The target is a DUF59 domain-containing protein from Acetobacteraceae.

Target sequence: MTDKNTEAFHENVESDKPVLENNDQSSKEIGLPDQDDVIAAISTVYDPEIPVNVYELGLIYTIDLHDDGRVEIEMSLTAPNCPSAQELPEMIRLAVLAAPKVSSVEVRIVWDPPWDMSRMSDDARLALNLF

Starting nanobody, numbered sequentially along the chain: QVKLQESGGGLVQPGGSLRLSCASSVPLSSFYFMGWYRQAPGKQRELVAGILGRYTPTYADSVKGRFTISRDDAKNTVFLQMNSLTTEDTAVYYCNAATFEGGVRTEYWGQGTQVTVSS

Folding the sequences together gives this model.
Amino acid sequence: MTDKNTEAFHENVESDKPVLENNDQSSKEIGLPDQDDVIAAISTVYDPEIPVNVYELGLIYTIDLHDDGRVEIEMSLTAPNCPSAQELPEMIRLAVLAAPKVSSVEVRIVWDPPWDMSRMSDDARLALNLF
Amino acid sequence: QVKLQESGGGLVQPGGSLRLSCASSVPLSSFYFMGWYRQAPGKQRELVAGILGRYTPTYADSVKGRFTISRDDAKNTVFLQMNSLTTEDTAVYYCNAATFEGGVRTEYWGQGTQVTVSS
């Protein structure tokens, strides 16, 4: 066994461990966001009348992710006259803006196709006992 | 104690109309869901129509375009307007409402009202 490829044994040149407890608030790496991180952020936002998060409710129609950290979201609402029409897009924008690598977020409401209950996830329908 | 009371059932000819009412002893804003189920003889109870939250109606495929659900929050009442009735709509219709508090879902049911469509 002449494996001498254990070269660099003094290579615990570990990069400086970042001290994460204090400095991550002021510096944010920007780049192509991970879709799962964006979905997780959206999933923290709940409809004020239906106890289901907006992602499981099926309100998010498209998510476009860009290399420069821009996120573009098209969404709908469960009804056009719902009071949440005034607040949900901004709540979603702020939640997604906090996700890793995100630099900016645009949320647009679309009405076509209209939302209906078939867009709700199976898990959400079961939890609410709607079928 | 939440109480739901149905009214408006009866006998009607095919093609006719009925309007069901369900009065709640508490404000309708207490419920994330309120609506109507029906059960025909020998069949399982099925959802007919409901309102999610305050603004979002849903309908079974078999009644879309014929039935309309609505609510009057001032009267604590939900209505089901049933048009173009057929013998297949004959059933006991039950008012149903649900709350979701602290992760706990609770359902409430009325006693039912008979709708019979017959010539």

All structures and binding outcomes described here come from computational prediction, and none has been measured.

## Variant 1: p.Arg105Met

Bearing the p.Arg105Met substitution in CDR3, the binder is predicted to bind the target more strongly. Arg105 packs against target Leu128 and Asn129. Methionine keeps only the Asn129 contact, while binder Phe100 picks up Leu128. An uncharged side chain may be easier to accommodate here than arginine, whose charge is costly to shield from water. The mutation enters the parent sequence.

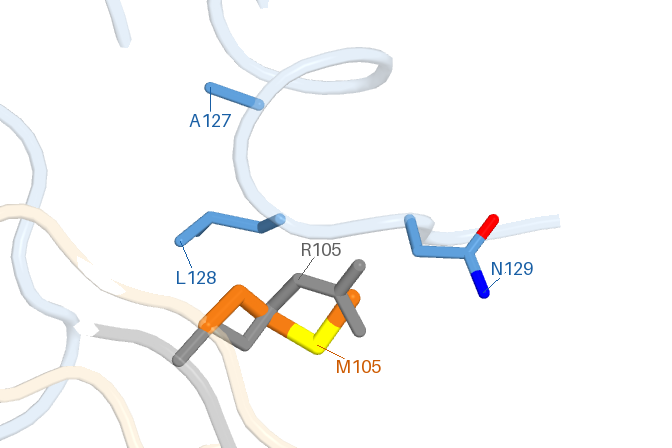
The p.Arg105Met mutation beside target Ala127, Leu128 and Asn129, with the old side chain gray, the new one orange and target residues blue. Only one of the repeated predictions is pictured each time, with dashes for its possible hydrogen bonds; the description keeps to bonds found in a majority of the models.

## Variant 2: p.Leu52Val

Applied to this binder, p.Leu52Val is predicted to be highly detrimental to binding. Leu52 in CDR2 rests against a hydrophobic patch formed by target Ile50, Met117 and Leu130. The variant yields no reliable pose, so its contacts are unknown. Valine is shorter and branches nearer the backbone, and plausibly fails to fill the same space. Leu52 stays.

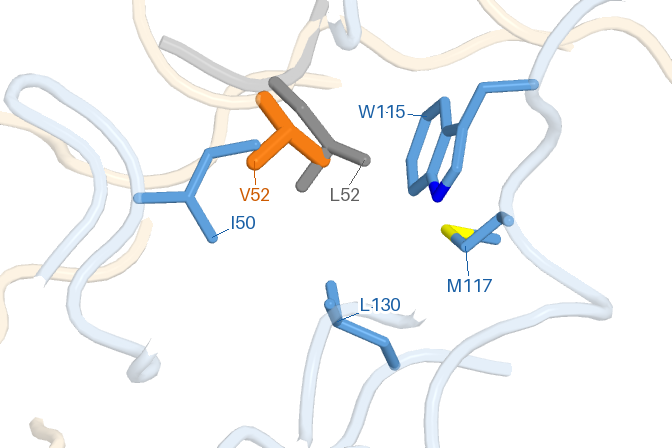
The p.Leu52Val variant laid onto the parent's pose, with target Ile50, Trp115, Met117 and Leu130.

## Variant 3: p.Tyr55Arg

The p.Tyr55Arg variant, modelled with the target, appears to be a much weaker binder. Tyr55 in CDR2 lies against target Glu49, Asn81, Cys82 and Pro83, whereas the arginine variant cannot be placed with confidence. Although arginine could in principle pair with Glu49, this loop surface seems better served by a flat aromatic ring. The mutation is discarded.

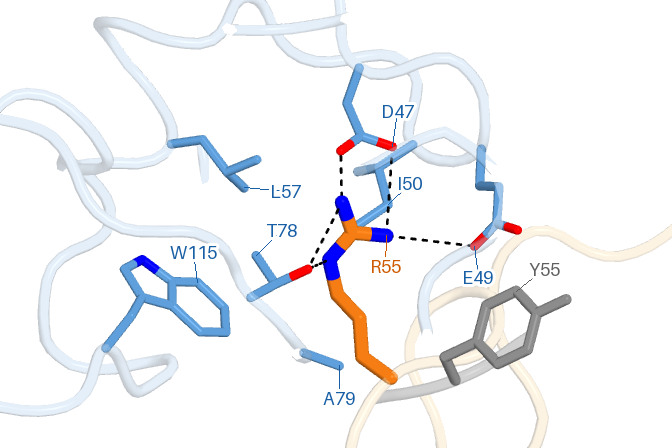
The p.Tyr55Arg mutation with target Asp47, Glu49, Ile50, Leu57, Thr78, Ala79 and Trp115.

## Variant 4: p.Glu107Met

Compared with the parent sequence, the binder carrying p.Glu107Met shows a large loss of predicted affinity. Glu107 in CDR3 hydrogen-bonds to target Asn129, and with methionine no dependable complex emerges. A nonpolar side chain may be a poor neighbor for the asparagine amide and any surrounding water. Glu107 is retained.

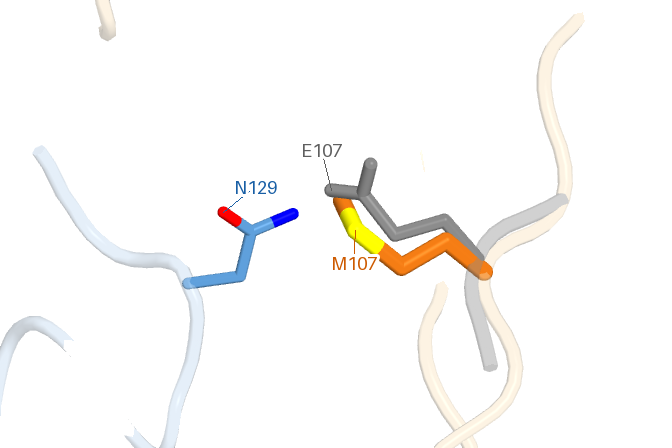
The p.Glu107Met mutation next to target Asn129.

## Variant 5: p.Phe100Ala

With the p.Phe100Ala substitution, the binder is expected to bind less strongly. Phe100 in CDR3 contacts target Pro51 and Leu128. Alanine still touches Pro51 but loses Leu128, and binder Met105 also loses its packing against target Asn129. The ring probably supplies contact surface that a methyl group cannot, and may help position the loop. The parent is unchanged.

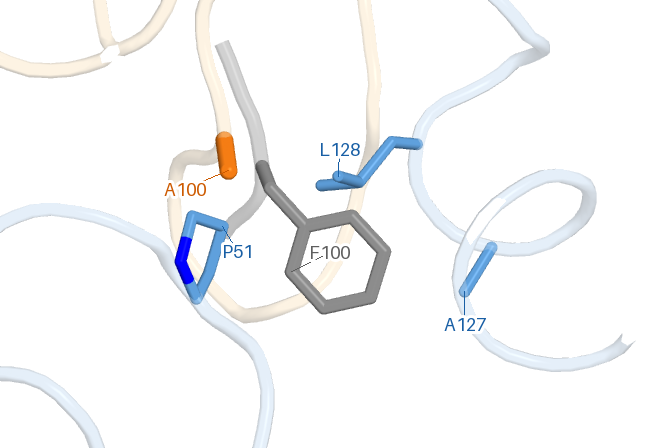
The p.Phe100Ala mutation with target Pro51, Ala127 and Leu128.

## Variant 6: p.Thr58Ile

In this binder, p.Thr58Ile is predicted to benefit binding. Thr58 in CDR2 packs against target Met117, and isoleucine extends that contact to Leu130. Replacing a hydroxyl with hydrocarbon likely suits these nonpolar neighbors.

The surrounding interface also shifts. In the binder framework, Tyr37 gains a hydrogen bond to the backbone of target Asn129, and Leu47 meets target Met117. Binder Leu52 and Phe100 lose contact with target Met117 and Leu128, respectively. The mutation joins p.Arg105Met in the parent sequence.

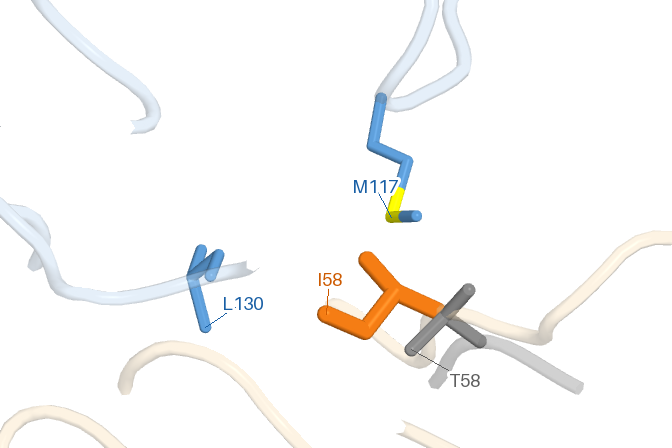
The p.Thr58Ile mutation beside target Met117 and Leu130.

## Variant 7: p.Met105Thr

Modelled in complex with the target, the p.Met105Thr variant seems no different as a binder. Met105 packs against target Asn129, while threonine only grazes Ala127 and Asn129. Close packing here thus appears dispensable, suggesting that the earlier gain owes more to removing arginine than to adding methionine. The parent keeps Met105.

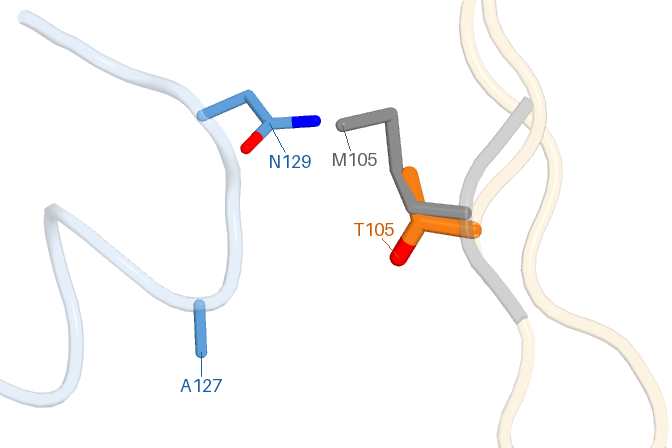
The p.Met105Thr mutation near target Ala127 and Asn129.

## Variant 8: p.Gly53Ser

Relative to the parent sequence, the binder carrying p.Gly53Ser shows a steep drop in computed affinity. Gly53 in CDR2 only brushes target Glu49 and Ile50, and the serine variant has no trustworthy pose. Such light contacts do not explain the loss. There may be no room for a side chain, or the loop may need a backbone conformation that glycine adopts most easily. Gly53 stays.

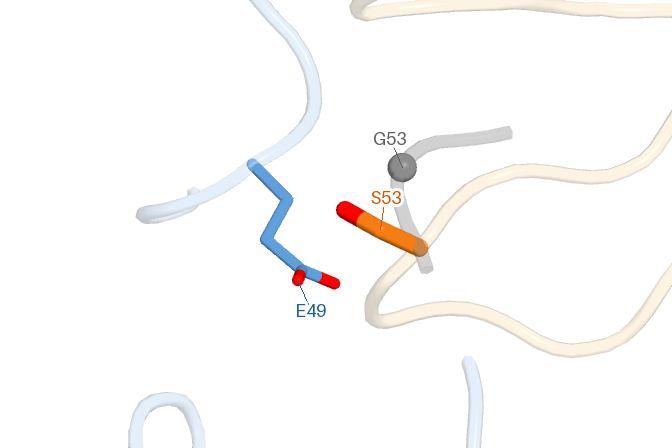
The p.Gly53Ser variant superimposed on the parent's pose, near target Glu49.

## Variant 9: p.Phe100Tyr

Bearing p.Phe100Tyr, the binder is predicted to bind more tightly. Both rings pack against target Pro51, and no new hydrogen bond appears, so the contacts leave the gain unexplained. Tyrosine preserves the aromatic face that commonly pairs well with proline, and its hydroxyl may suit a partly exposed site. The mutation is carried forward alongside p.Thr58Ile and p.Arg105Met.

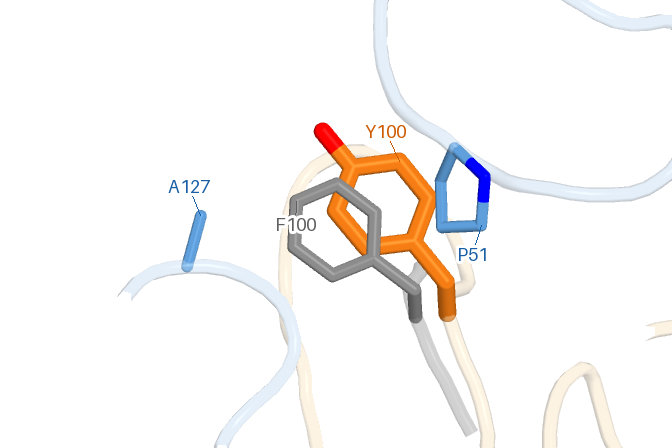
The p.Phe100Tyr mutation with target Pro51 and Ala127.

## Variant 10: p.Leu52Tyr

Applied to this binder, p.Leu52Tyr is predicted to harm binding severely. Leu52 now packs against target Ile50 and Leu130, and tyrosine leaves the binder without a credible pose. Its rigid ring and polar tip may not fit this hydrophobic patch. Together with the valine result, this suggests a narrow requirement for size and shape. Leu52 is kept.

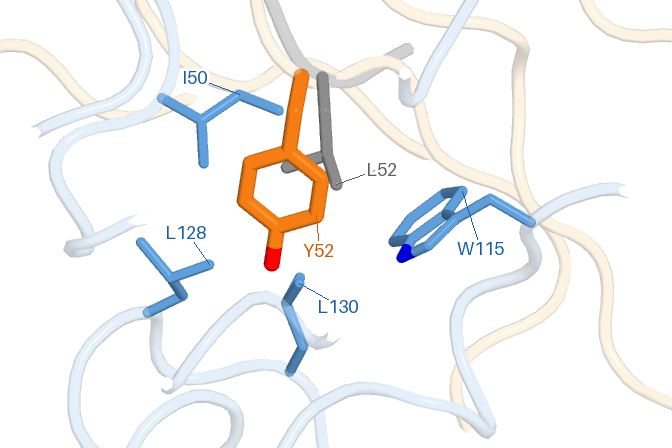
The p.Leu52Tyr variant laid onto the parent's pose, with target Ile50, Trp115, Leu128 and Leu130.

## Variant 11: p.Glu107Gln

The modelled p.Glu107Gln variant appears to bind about as well as the parent. Glu107 both packs against and hydrogen-bonds to target Asn129, whereas glutamine keeps only the packing. Neither the negative charge nor that hydrogen bond therefore seems essential. Given the methionine result, the position more likely needs a polar end group. The parent retains Glu107.

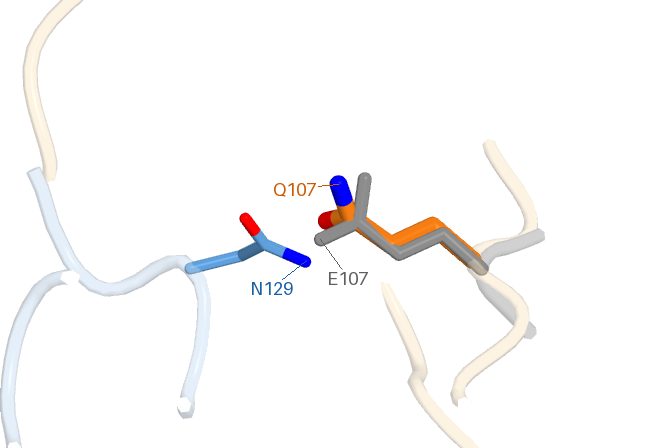
The p.Glu107Gln mutation next to target Asn129.

## Variant 12: p.Ile58Ser

Against the parent sequence, the binder carrying p.Ile58Ser shows a large loss of predicted affinity. In the current parent, Ile58 contacts target Trp115, Met117 and Leu130, while serine makes only glancing contact with Met117. The framework interactions of binder Tyr37 and Leu47 disappear. Binder Leu52 regains target Met117 and binder Tyr100 reaches target Leu128, but these evidently do not compensate. A small polar residue probably leaves the hydrophobic patch poorly covered. Ile58 stays.

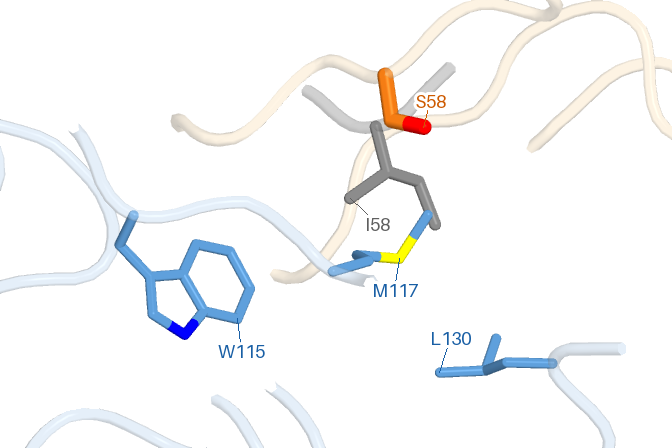
The p.Ile58Ser mutation with target Trp115, Met117 and Leu130.

## Variant 13: p.Ile58Val

With p.Ile58Val, the binder is expected to bind with about the same strength. Valine keeps isoleucine's contact with target Met117 but no longer reaches Trp115 or Leu130. Valine is similar in shape to the original threonine, so nonpolar character against Met117 seems to matter more than reach. The parent keeps Ile58.

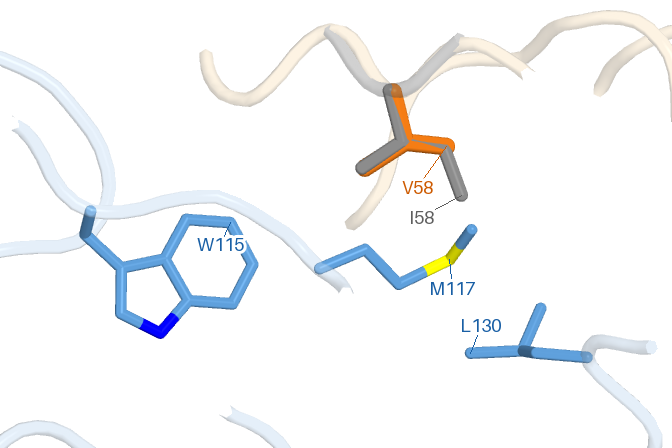
The p.Ile58Val mutation with target Trp115, Met117 and Leu130.

## Variant 14: p.Met105Trp

Introduced into this binder, p.Met105Trp is predicted to be strongly unfavorable for binding. Tryptophan packs against target Asn129 as methionine does, but binder Glu107 loses its packing on that residue. This small change in contacts hardly accounts for so large an effect. The bulky indole may crowd CDR3, consistent with methionine and threonine both faring better than the larger arginine. The mutation is dropped.

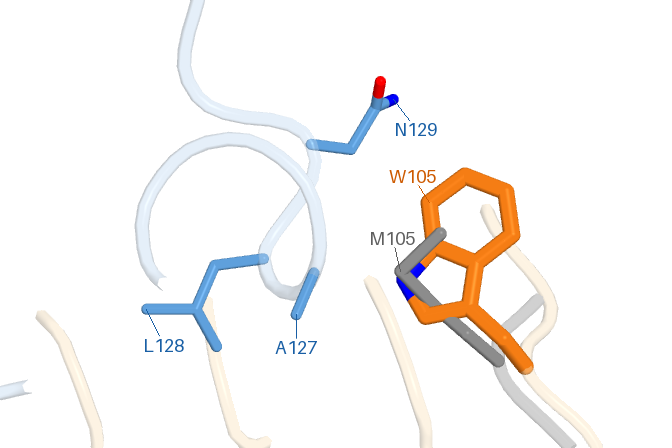
The p.Met105Trp mutation beside target Ala127, Leu128 and Asn129.

## Variant 15: p.Tyr100Ile

The p.Tyr100Ile variant, modelled with the target, looks like a far weaker binder. Tyr100 rests on target Pro51, whereas the isoleucine variant gives no convincing placement. Hydrophobicity alone is apparently insufficient. With alanine also unfavorable, the site seems to prefer a flat ring, and isoleucine's branching near the backbone may additionally disturb the loop. Tyr100 remains.

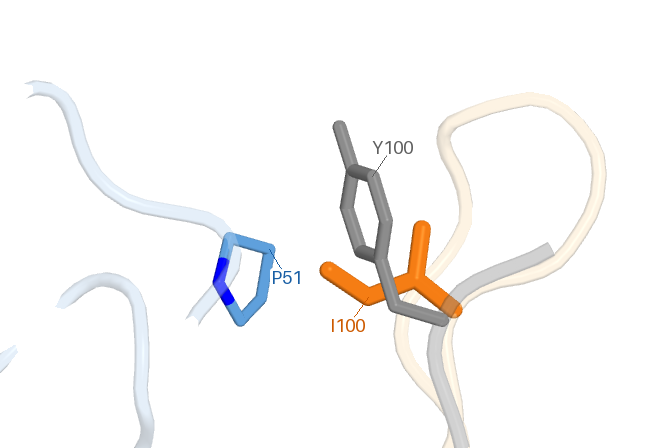
The p.Tyr100Ile variant superimposed on the parent's pose, near target Pro51.

## Variant 16: p.Thr56Ala

In comparison to the parent sequence, the binder carrying p.Thr56Ala shows a sharp fall in computed affinity. Thr56 in CDR2 hydrogen-bonds to target Thr78 and packs against Thr78 and Trp115. The alanine variant has no reliable pose. Alanine removes both the hydroxyl and part of the packing surface, so either loss could be responsible. Thr56 is retained.

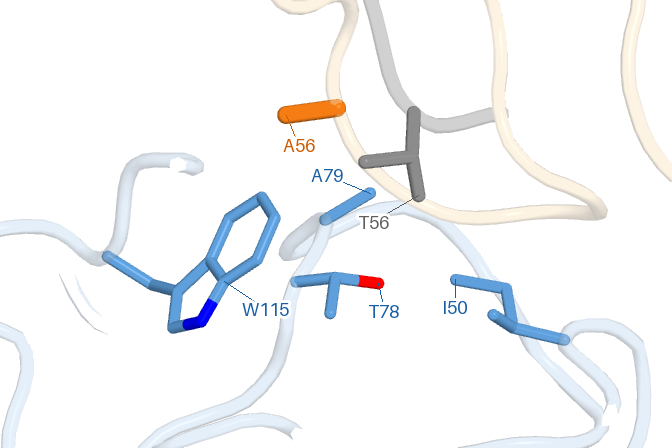
The p.Thr56Ala variant laid onto the parent's pose, with target Ile50, Thr78, Ala79 and Trp115.

## Final design

The best design overall is p.Thr58Ile + p.Phe100Tyr + p.Arg105Met. It is predicted to bind far better than the starting nanobody, although the modelled interface is only moderately confident.

Final sequence: QVKLQESGGGLVQPGGSLRLSCASSVPLSSFYFMGWYRQAPGKQRELVAGILGRYTPIYADSVKGRFTISRDDAKNTVFLQMNSLTTEDTAVYYCNAATYEGGVMTEYWGQGTQVTVSS

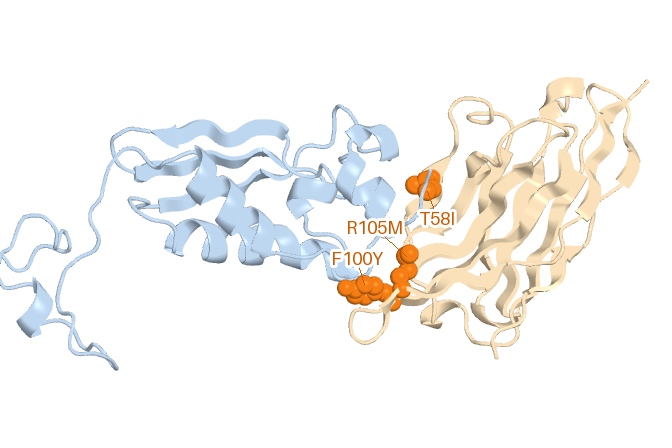
The whole final complex, with the target pale blue, the binder pale orange and the side chains that differ from the start shown as orange spheres.

## What the predictions favor

The predictions favor a closely fitted CDR2 against a mostly loop-built target surface. Binder position 52 prefers leucine against target Ile50 and Leu130, and position 58 prefers isoleucine or valine against Met117. Binder Gly53, Tyr55 and Thr56 are best preserved, with Tyr55 covering target Glu49 and Asn81 through Pro83, and Thr56 engaging Thr78 and Trp115.

In CDR3, the models favor an aromatic ring at position 100 against target Pro51, with tyrosine ahead of phenylalanine. Near target Asn129, they favor an uncharged residue of modest bulk at 105, such as methionine or threonine, and polar glutamate or glutamine at 107.

Other binder residues contribute contacts but are untested by mutation. Tyr32 packs on target Pro51 and Leu128 and hydrogen-bonds to the Leu128 backbone, Phe33 meets Leu130, and the Arg54 backbone hydrogen-bonds to Glu49. From the framework, Tyr37 bonds to the target Asn129 backbone and Leu47 touches Met117.

The predictions argue against valine or tyrosine at binder position 52, serine at 53, arginine at 55, alanine at 56, small polar residues at 58, alanine or isoleucine at 100, arginine or tryptophan at 105, and methionine at 107.